The target is dihydrodipicolinate reductase from Pseudooceanicola antarcticus.

Target sequence: MCQTTSSALPTPIATVALAMSLLSTIPAPAGAEDFLPIETRADFLDLVDGAKLTTLGMTLYIRSDGRITGTAYGARLRGEWEWSDAYFCRTLSWGGQNLPLNCHSVTLLSRTLRMTEQEGQGTFVDFFLQN

Starting minibinder: QSEKEKMLEIALNELEKELKKSKDKKDKKVLAEYKKIAKKYKDDPKKLAKALKKLAKKVSPKMKHYFKQLIKVIATIFGLPEEFVNFDFDEDDQ

The two are predicted to dock like this:
């Protein structure tokens, strides 16, 4: 048993530490609801560049040139974004409204990209990634 | 006829479509009440947001998320106070 987990070591996945004797087999299902952080601009663009992001009544495109385009509820949505520290920071205009700068933590579970306002302290919106 | 009213109408229709598609029994039970609320308060965004917040307590977790998105949209369209968007259905006083 321990040897089996040891043989997985050459790939840099961790290891051992596992007190193996007993629970080698079943990671907690914590991953089923856990979103994982996207912490760099490059990793973010790998996900969103060229993708259609959708949620209730809304479609967004996040472009590598710092533009946001899309539609929400029949009105055009446009904006600008930049990556700052570990956050997606954007301004938007929509339906005659100017929405102020807001920096989001970005997390991912499968094809669901969760953007949480106020650097992760606020409300979130889940977008589905479609390529 | 205004752009804000048109955006609201579209937003209300999008959530109605999601309620109609849901296979969750709780979501099915609220469809009729949702339609009454949408019609009754279409001209009063504050009352609309409050009624939707109350109704969202009766729906599935996935649908609660969509109700929260709709309430945020209403608050944005009509410039409502931030208290209408800063709430959490799962804990409670919402």
């Amino acid at each position: 048993m321990c040897q089996t987990t040891s043989s997985a070591l050459p790939t840099p996945i961790a290891t051992v530490a596992l007190a193996m004797s007993l629970l080698s087999t079943i990671p907690a299902p914590a991953g089923a609801e856990d979103f994982l952080p996207i912490e760099t601009r490059a990793d973010f663009l790998d996900l969103v560049d060229g993708a259609k992001l959708t949620t209730l009544g809304m479609t967004l495109y996040i472009r590598s040139d710092g533009r946001i385009t899309g539609t929400a509820y029949g009105a055009r949505l446009r904006g600008e974004w930049e990556w700052s520290d570990a956050y997606f920071c954007r301004t938007l205009s929509w339906g005659g409204q100017n929405l102020p700068l807001n920096c989001h933590s970005v997390t991912l579970l499968s094809r669901t990209l969760r953007m949480t306002e106020q650097e992760g302290q606020g409300t979130f919106v889940d977008f589905f990634l479609q390529n | 006829q205004s752009e804000k009213e048109k955006m609201l109408e579209i937003a209300l229709n999008e959530l109605e479509k999601e309620l109609k598609k849901s296979k969750d029994k709780k979501d099915k039970k609220v469809l009729a009440e949702y339609k009454k609320i949408a019609k009754k308060y279409k001209d009063d965004p504050k009352k609309l947001a409050k009624a939707l917040k109350k109704l969202a307590k009766k729906v599935s977790p996935k649908m609660k998320h969509y109700f929260k998105q709709l309430i945020k949209v209403i608050a944005t369209i009509f410039g409502l106070p931030e208290e209408f968007v800063n709430f959490d259905f799962d804990e409670d006083d919402q």

Every structure and binding effect described here is computed rather than measured.

## Mutant 1

With Glu14Arg/Tyr66Trp/Lys72Met/Ile77Val, the binder is predicted to bind far less tightly. At the start, its Glu14, Tyr66 and Ile77 rest against target Gly57, Leu56 and Trp94, respectively, while Lys72 forms a salt bridge with target Glu117 and a hydrogen bond to target Thr123. Methionine has no charge to sustain that bridge, one possible cause, but the mutant has no reliable pose to inspect. The starting design remains the current lead.

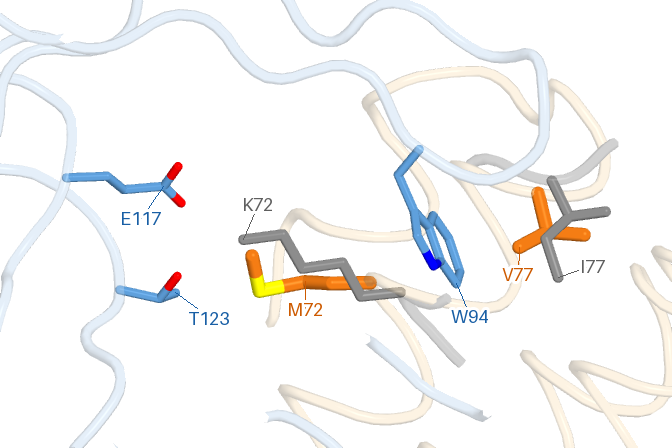
Lys72Met and Ile77Val near target Trp94, Glu117 and Thr123, with old side chains gray, new ones orange and target residues blue. In every panel, a dashed line is a polar contact in that particular model; the text counts only contacts that most of the models share.

## Mutant 2

If we introduce Glu3Asp/Lys72Arg, we see steady predicted binding. Arginine keeps the salt bridge to target Glu117 and leans on target Thr123 without the hydrogen bond, suggesting that positive charge is what matters here. Binder position 3 gives up only marginal contacts. Neither swap is kept.

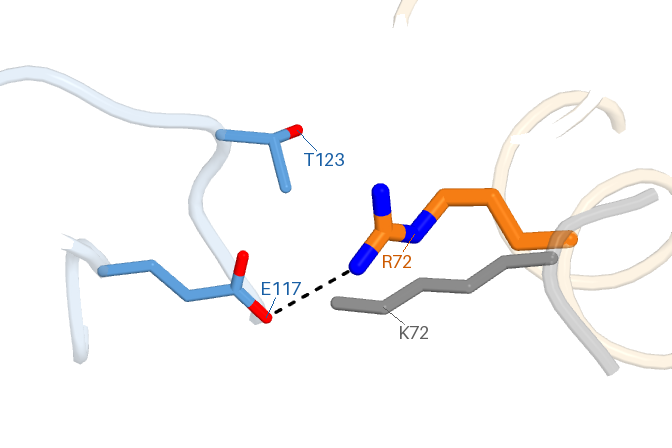
Lys72Arg beside target Glu117 and Thr123.

## Mutant 3

Note that with Glu14Val/Val85Ser in place, modelled binding is about the same. Binder position 14 trades contact with target Gly57 for target Leu56, a reasonable partner for nonpolar valine. Loop position 85 only grazes target Thr123 either way. The current lead stands.

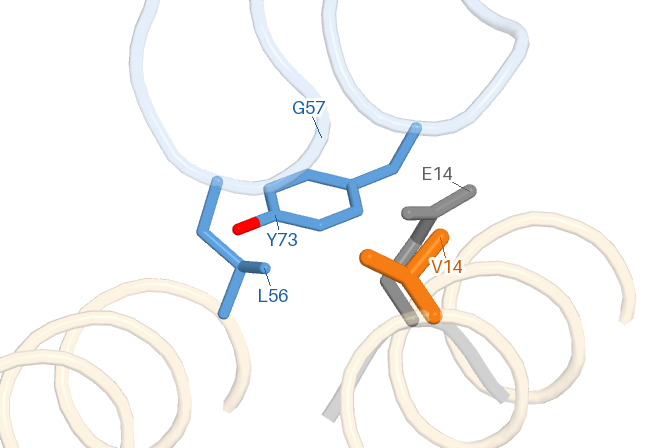
Glu14Val near target Leu56, Gly57 and Tyr73.

## Mutant 4

With Glu14Ala/His65Pro, the binder is predicted to bind less tightly, and we set the pair aside. Binder His65 lies against target Phe124 from within helix 4, where proline, lacking a backbone amide hydrogen, could distort the helix. With two swaps and no dependable pose, this remains an inference.

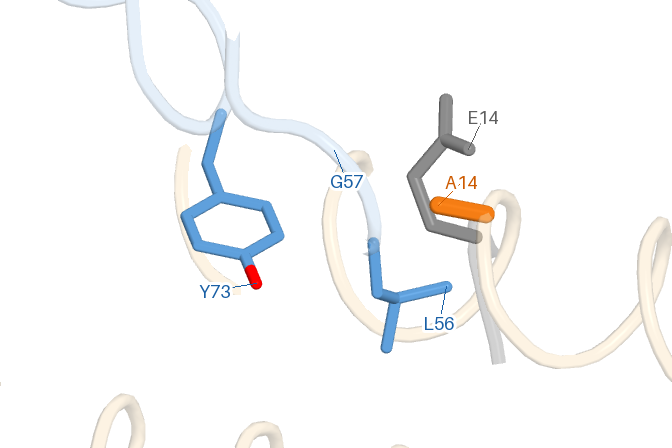
Glu14Ala near target Leu56, Gly57 and Tyr73.

## Mutant 5

If we introduce Ala11Met/Glu14Met, we see much looser predicted binding, so neither is kept. In the current lead, Ala11 sits against target Tyr73 and Glu14 against target Gly57. The mutant cannot be placed with confidence; perhaps methionine overfills the space that alanine occupies.

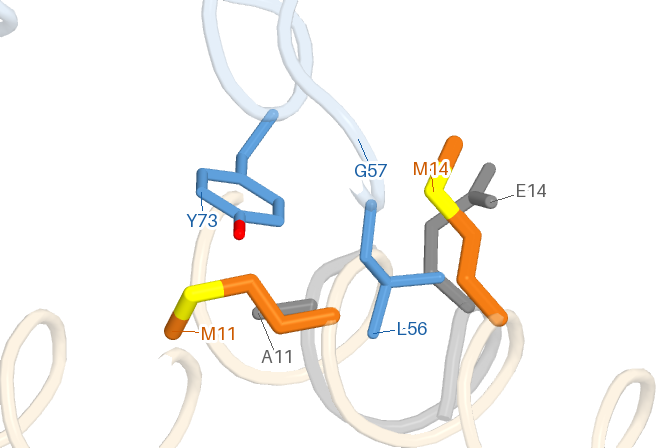
Ala11Met and Glu14Met near target Leu56, Gly57 and Tyr73.

## Mutant 6

With Ile10Asp/Val73Ala in place, the binder is expected to bind better, and this becomes the current lead. Both binder positions contact the target's Tyr73 before and after, but the pose shifts. Smaller side chains may let helices 1 and 4 settle around that ring, though we cannot credit either swap alone.

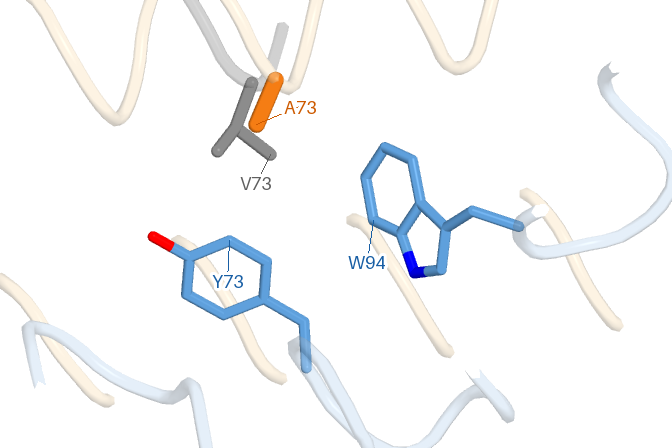
Binder Val73Ala beside target Tyr73 and Trp94.

## Mutant 7

With Met7Tyr/Glu91Ala, the binder is predicted to bind far less tightly. Binder Met7 nestles against target Ala75, Trp94 and Gly95, whereas binder Glu91 has no lasting contact. A rigid ring may not fit where flexible methionine does, although no reliable pose confirms this. We keep the current lead.

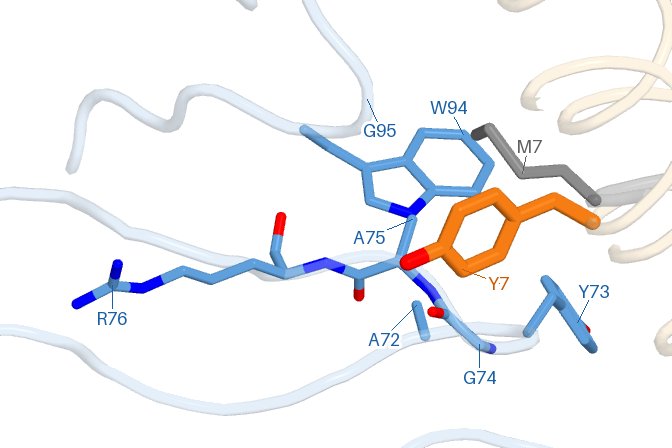
Met7Tyr, overlaid on the earlier pose, near target Ala75, Trp94 and Gly95.

## Mutant 8

If we introduce Glu3His/Gln69Arg, computed binding is much looser, and both are dropped. In the current lead, Glu3 merely brushes target Gly95, while Gln69 lies against target Leu56. A long, charged arginine may be hard to accommodate beside that nonpolar residue, but the mutant's placement is uncertain.

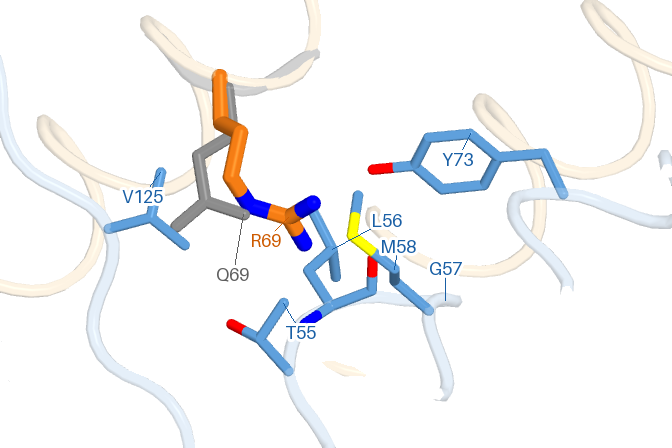
Gln69Arg, overlaid on the earlier pose, near target Thr55, Leu56 and Val125.

## Mutant 9

Note that with Lys4Leu/Gln69Glu/Lys72Met/Ala73Leu in place, modelled binding is far worse, with no trustworthy pose. The swaps remove the salt bridge to target Glu117, put a charge beside target Leu56 and add bulk against target Tyr73. Any of these could hurt; binder Lys4, which only skims target Gln97, seems less involved. None is carried forward.

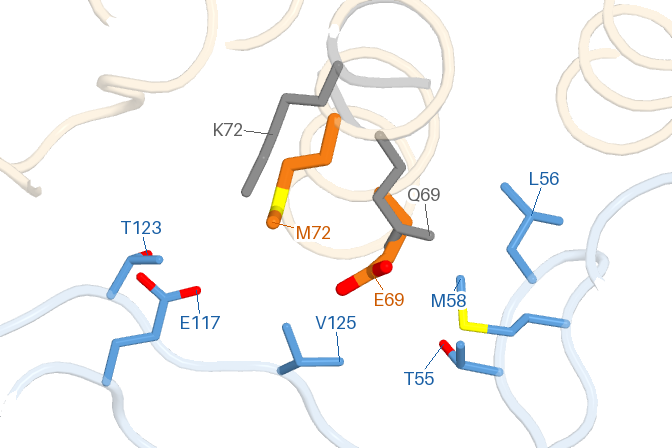
Lys72Met and Gln69Glu near target Thr55, Leu56, Glu117 and Thr123.

## Mutant 10

With Leu15Ile/Ile77Lys, the binder is predicted to bind far less tightly. Some new contacts look attractive: Ile15 meets target Leu56, and Lys77 stays against target Trp94 while hydrogen bonding to its backbone. Others form elsewhere, but binder Met7 loses target Gly95 and binder Asp10 loses target Tyr73. Those losses, or the cost of partly burying a charge, may outweigh the gains. The current lead stands.

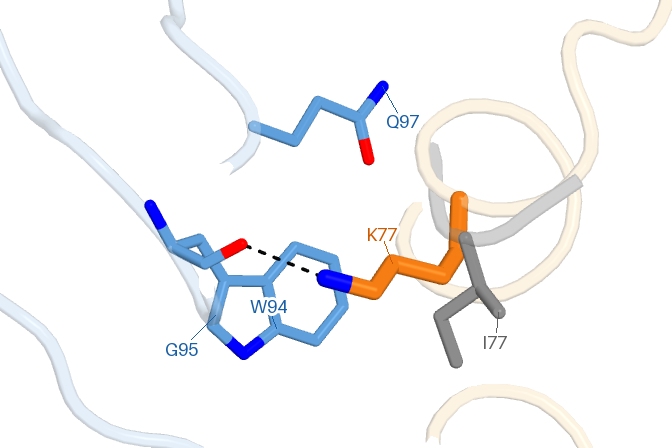
Ile77Lys beside target Trp94, Gly95 and Gln97.

## Mutant 11

If we introduce Glu14Ala/Leu70Thr, we see tighter predicted binding and have a new current lead. Binder position 14 moves from target Gly57 and Tyr73 to target Leu56, which binder Glu18 now also reaches. Thr70 lightly touches target Leu56 and Tyr73, where leucine had no stable contact. A small, uncharged residue at 14 may suit this nonpolar patch, though neither swap is isolated. The result also points to proline as the likelier problem in mutant 4.

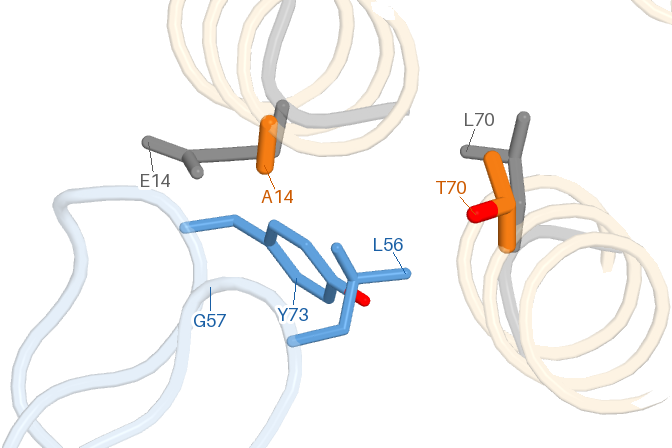
Glu14Ala and Leu70Thr near target Leu56, Gly57 and Tyr73.

## Mutant 12

With Glu18Ala/Phe87Val in place, the binder is expected to bind about the same. Shortening binder residue 18 nearly removes its contact with target Leu56, so that contact probably adds little. Loop position 87 has no lasting contact in either form. We do not adopt this mutant.

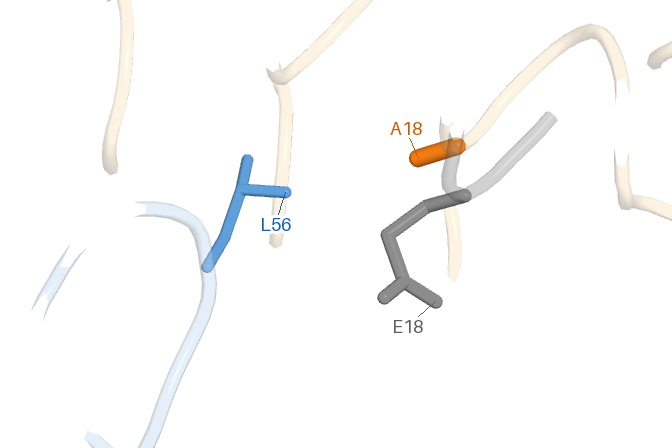
Glu18Ala beside target Leu56.

## Mutant 13

With Met7His/Ala14Asn/Glu18Asn/Tyr66Gln, predicted binding is far weaker, and the current lead stays. Binder Met7 contacts the patch around target Trp94, and the other three positions all meet target Leu56. Polar replacements for methionine, alanine and tyrosine probably match these nonpolar surfaces poorly, but there is no dependable pose to check.

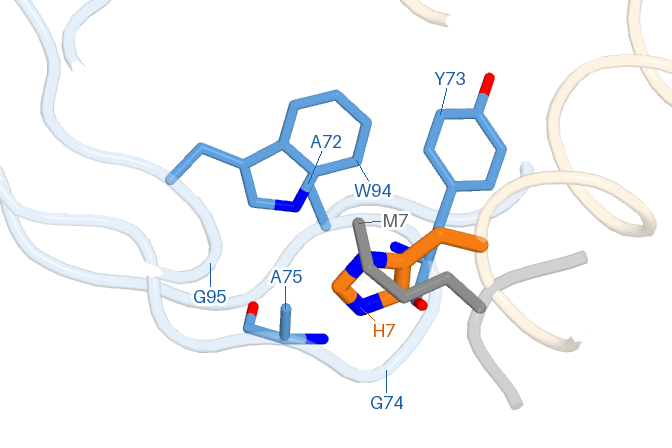
Met7His near target Ala75, Trp94 and Gly95.

## Mutant 14

If we introduce Glu18Ala/His65Arg/Lys68Arg/Ile77Leu, we see tighter predicted binding, and all four enter the current lead. Arg65 keeps histidine's contact with target Phe124 and adds a salt bridge to target Asp126, despite approaching the target's like-charged Arg114. Arg68 still rests on target Thr123 and Leu77 on target Trp94, while Ala18 largely lets go of target Leu56. The new bridge is an appealing explanation, but it is not tested alone.

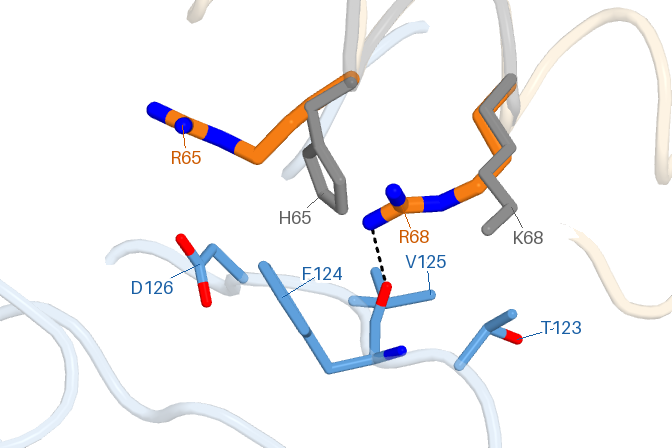
His65Arg and Lys68Arg along target Thr123, Phe124, Val125 and Asp126.

## Mutant 15

Note that with Lys4Tyr/Lys72Asp/Ala73Val/Asn86Phe in place, modelled binding is far worse. Asp72 loses lysine's links to target Glu117 and Thr123, and the glutamate may repel it. Binder Val73 additionally reaches target Trp94, but the pose shifts, separating binder Ala14 from target Tyr73 and binder Gln69 from target Val125. Binder positions 4 and 86 make faint contacts at most. We keep none of these swaps.

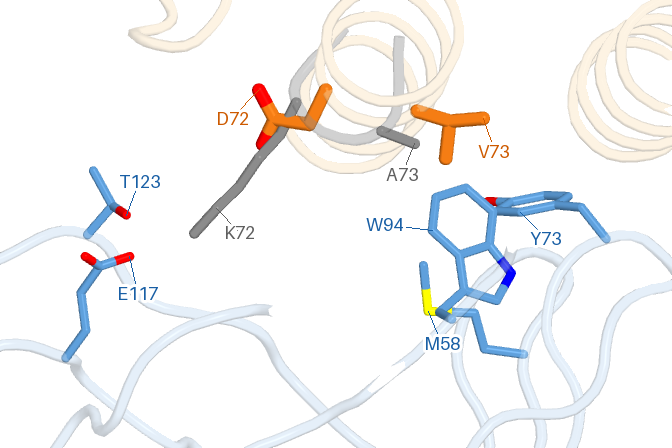
Binder Ala73Val and Lys72Asp near target Tyr73, Trp94, Glu117 and Thr123.

## Mutant 16

With Glu3Lys/Phe87Val, the binder is predicted to bind about as tightly, leaving the current lead unchanged. Although the pose shifts, binder position 3 still lacks a stable contact and position 87 still just grazes target Thr123. Tolerance of a charge reversal suggests that position 3 is peripheral.

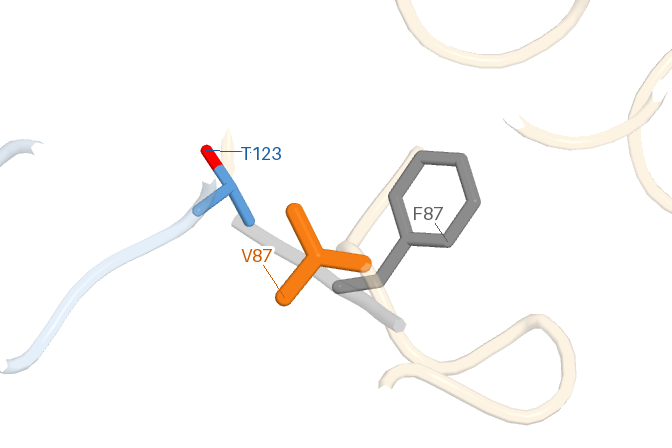
Phe87Val beside target Thr123.

## Mutant 17

If we introduce Leu15Phe/Arg68Gln, computed binding holds steady. Phe15 meets target Leu56 more fully than leucine does, and Gln68 preserves the contact with target Thr123. Binder position 68 may not need a charge, although the swaps could offset each other. Neither is kept.

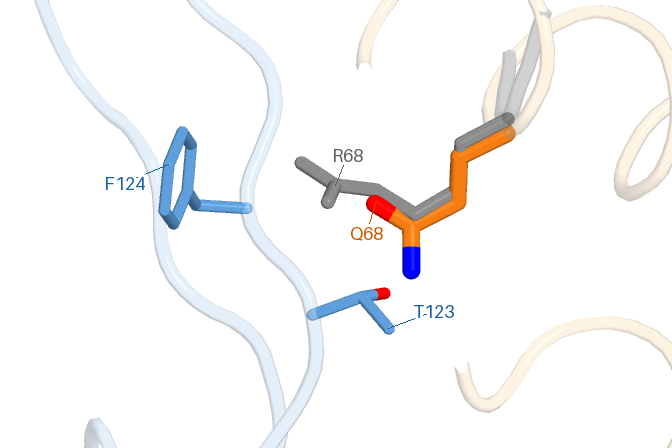
Arg68Gln beside target Thr123 and Phe124.

## Mutant 18

With Arg68Lys/Leu77Ile in place, the binder is expected to bind worse, so the current lead stays. The pose shifts, yet the two residues still touch target Thr123 and Trp94, respectively, so the contacts do not explain the loss. Because this undoes half of mutant 14, it suggests that Arg68, Leu77 or both contribute to that gain.

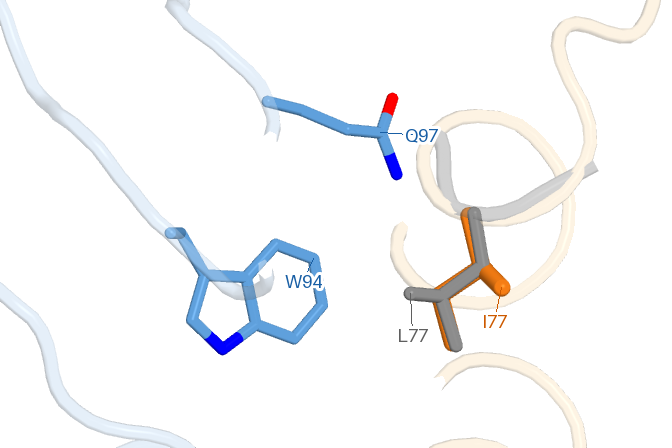
Leu77Ile beside target Trp94 and Gln97.

## Mutant 19

With Lys4Leu/Tyr66Glu, the binder is predicted to bind far less tightly, and we discard the pair. Binder Lys4 scarcely reaches target Gln97, whereas binder Tyr66 lies against target Leu56. Replacing an aromatic ring with a carboxylate beside leucine is the likelier cause, though no reliable pose emerges.

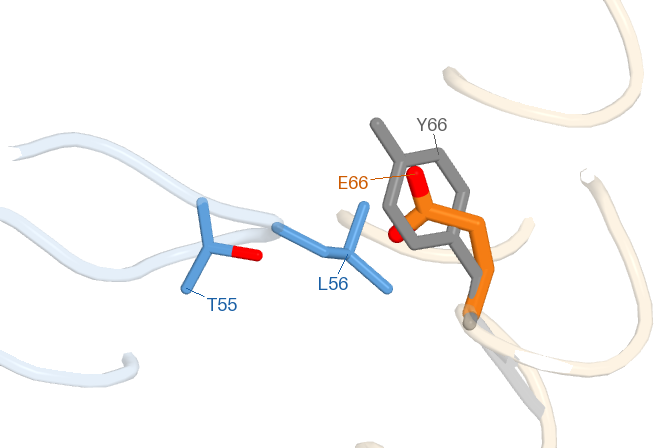
Tyr66Glu, overlaid on the earlier pose, beside target Thr55 and Leu56.

## What this target wants

The best design overall is mutant 14, predicted to bind far better than the start, with a confidently modelled interface. It carries Ile10Asp/Glu14Ala/Glu18Ala/His65Arg/Lys68Arg/Leu70Thr/Val73Ala/Ile77Leu.

Final sequence: QSEKEKMLEDALNALEKALKKSKDKKDKKVLAEYKKIAKKYKDDPKKLAKALKKLAKKVSPKMKRYFRQTIKAIATLFGLPEEFVNFDFDEDDQ

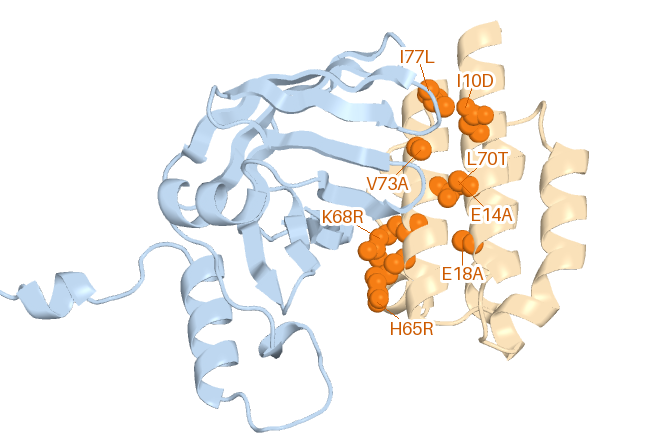
The final complex, with the target pale blue, the binder pale orange and side chains that differ from the start as orange spheres.

The predictions favor a binder whose helices 1 and 4 cover the target's nonpolar side chains without crowding them. Small residues at binder positions 10, 11, 14 and 73 surround target Tyr73. Binder Met7, Thr76 and Leu77 offer nonaromatic surfaces to target Trp94, while binder Ala14 and aromatic Tyr66 cover target Leu56.

On the polar side, they favor lysine or arginine at binder position 72 for target Glu117, and arginine at 65 for target Phe124 and Asp126. The binder's neutral Gln69 hydrogen bonds to target Thr55 and touches target Val125, and its Arg68 rests on target Thr123. Binder positions 3, 85 and 87 appear permissive.

Because every mutant combines swaps, the cautions are inferences. The predictions disfavor losing the positive charge at binder position 72, rings at 7, bulk at 11 or 73, proline at 65, and charges at 66, 69 or 77.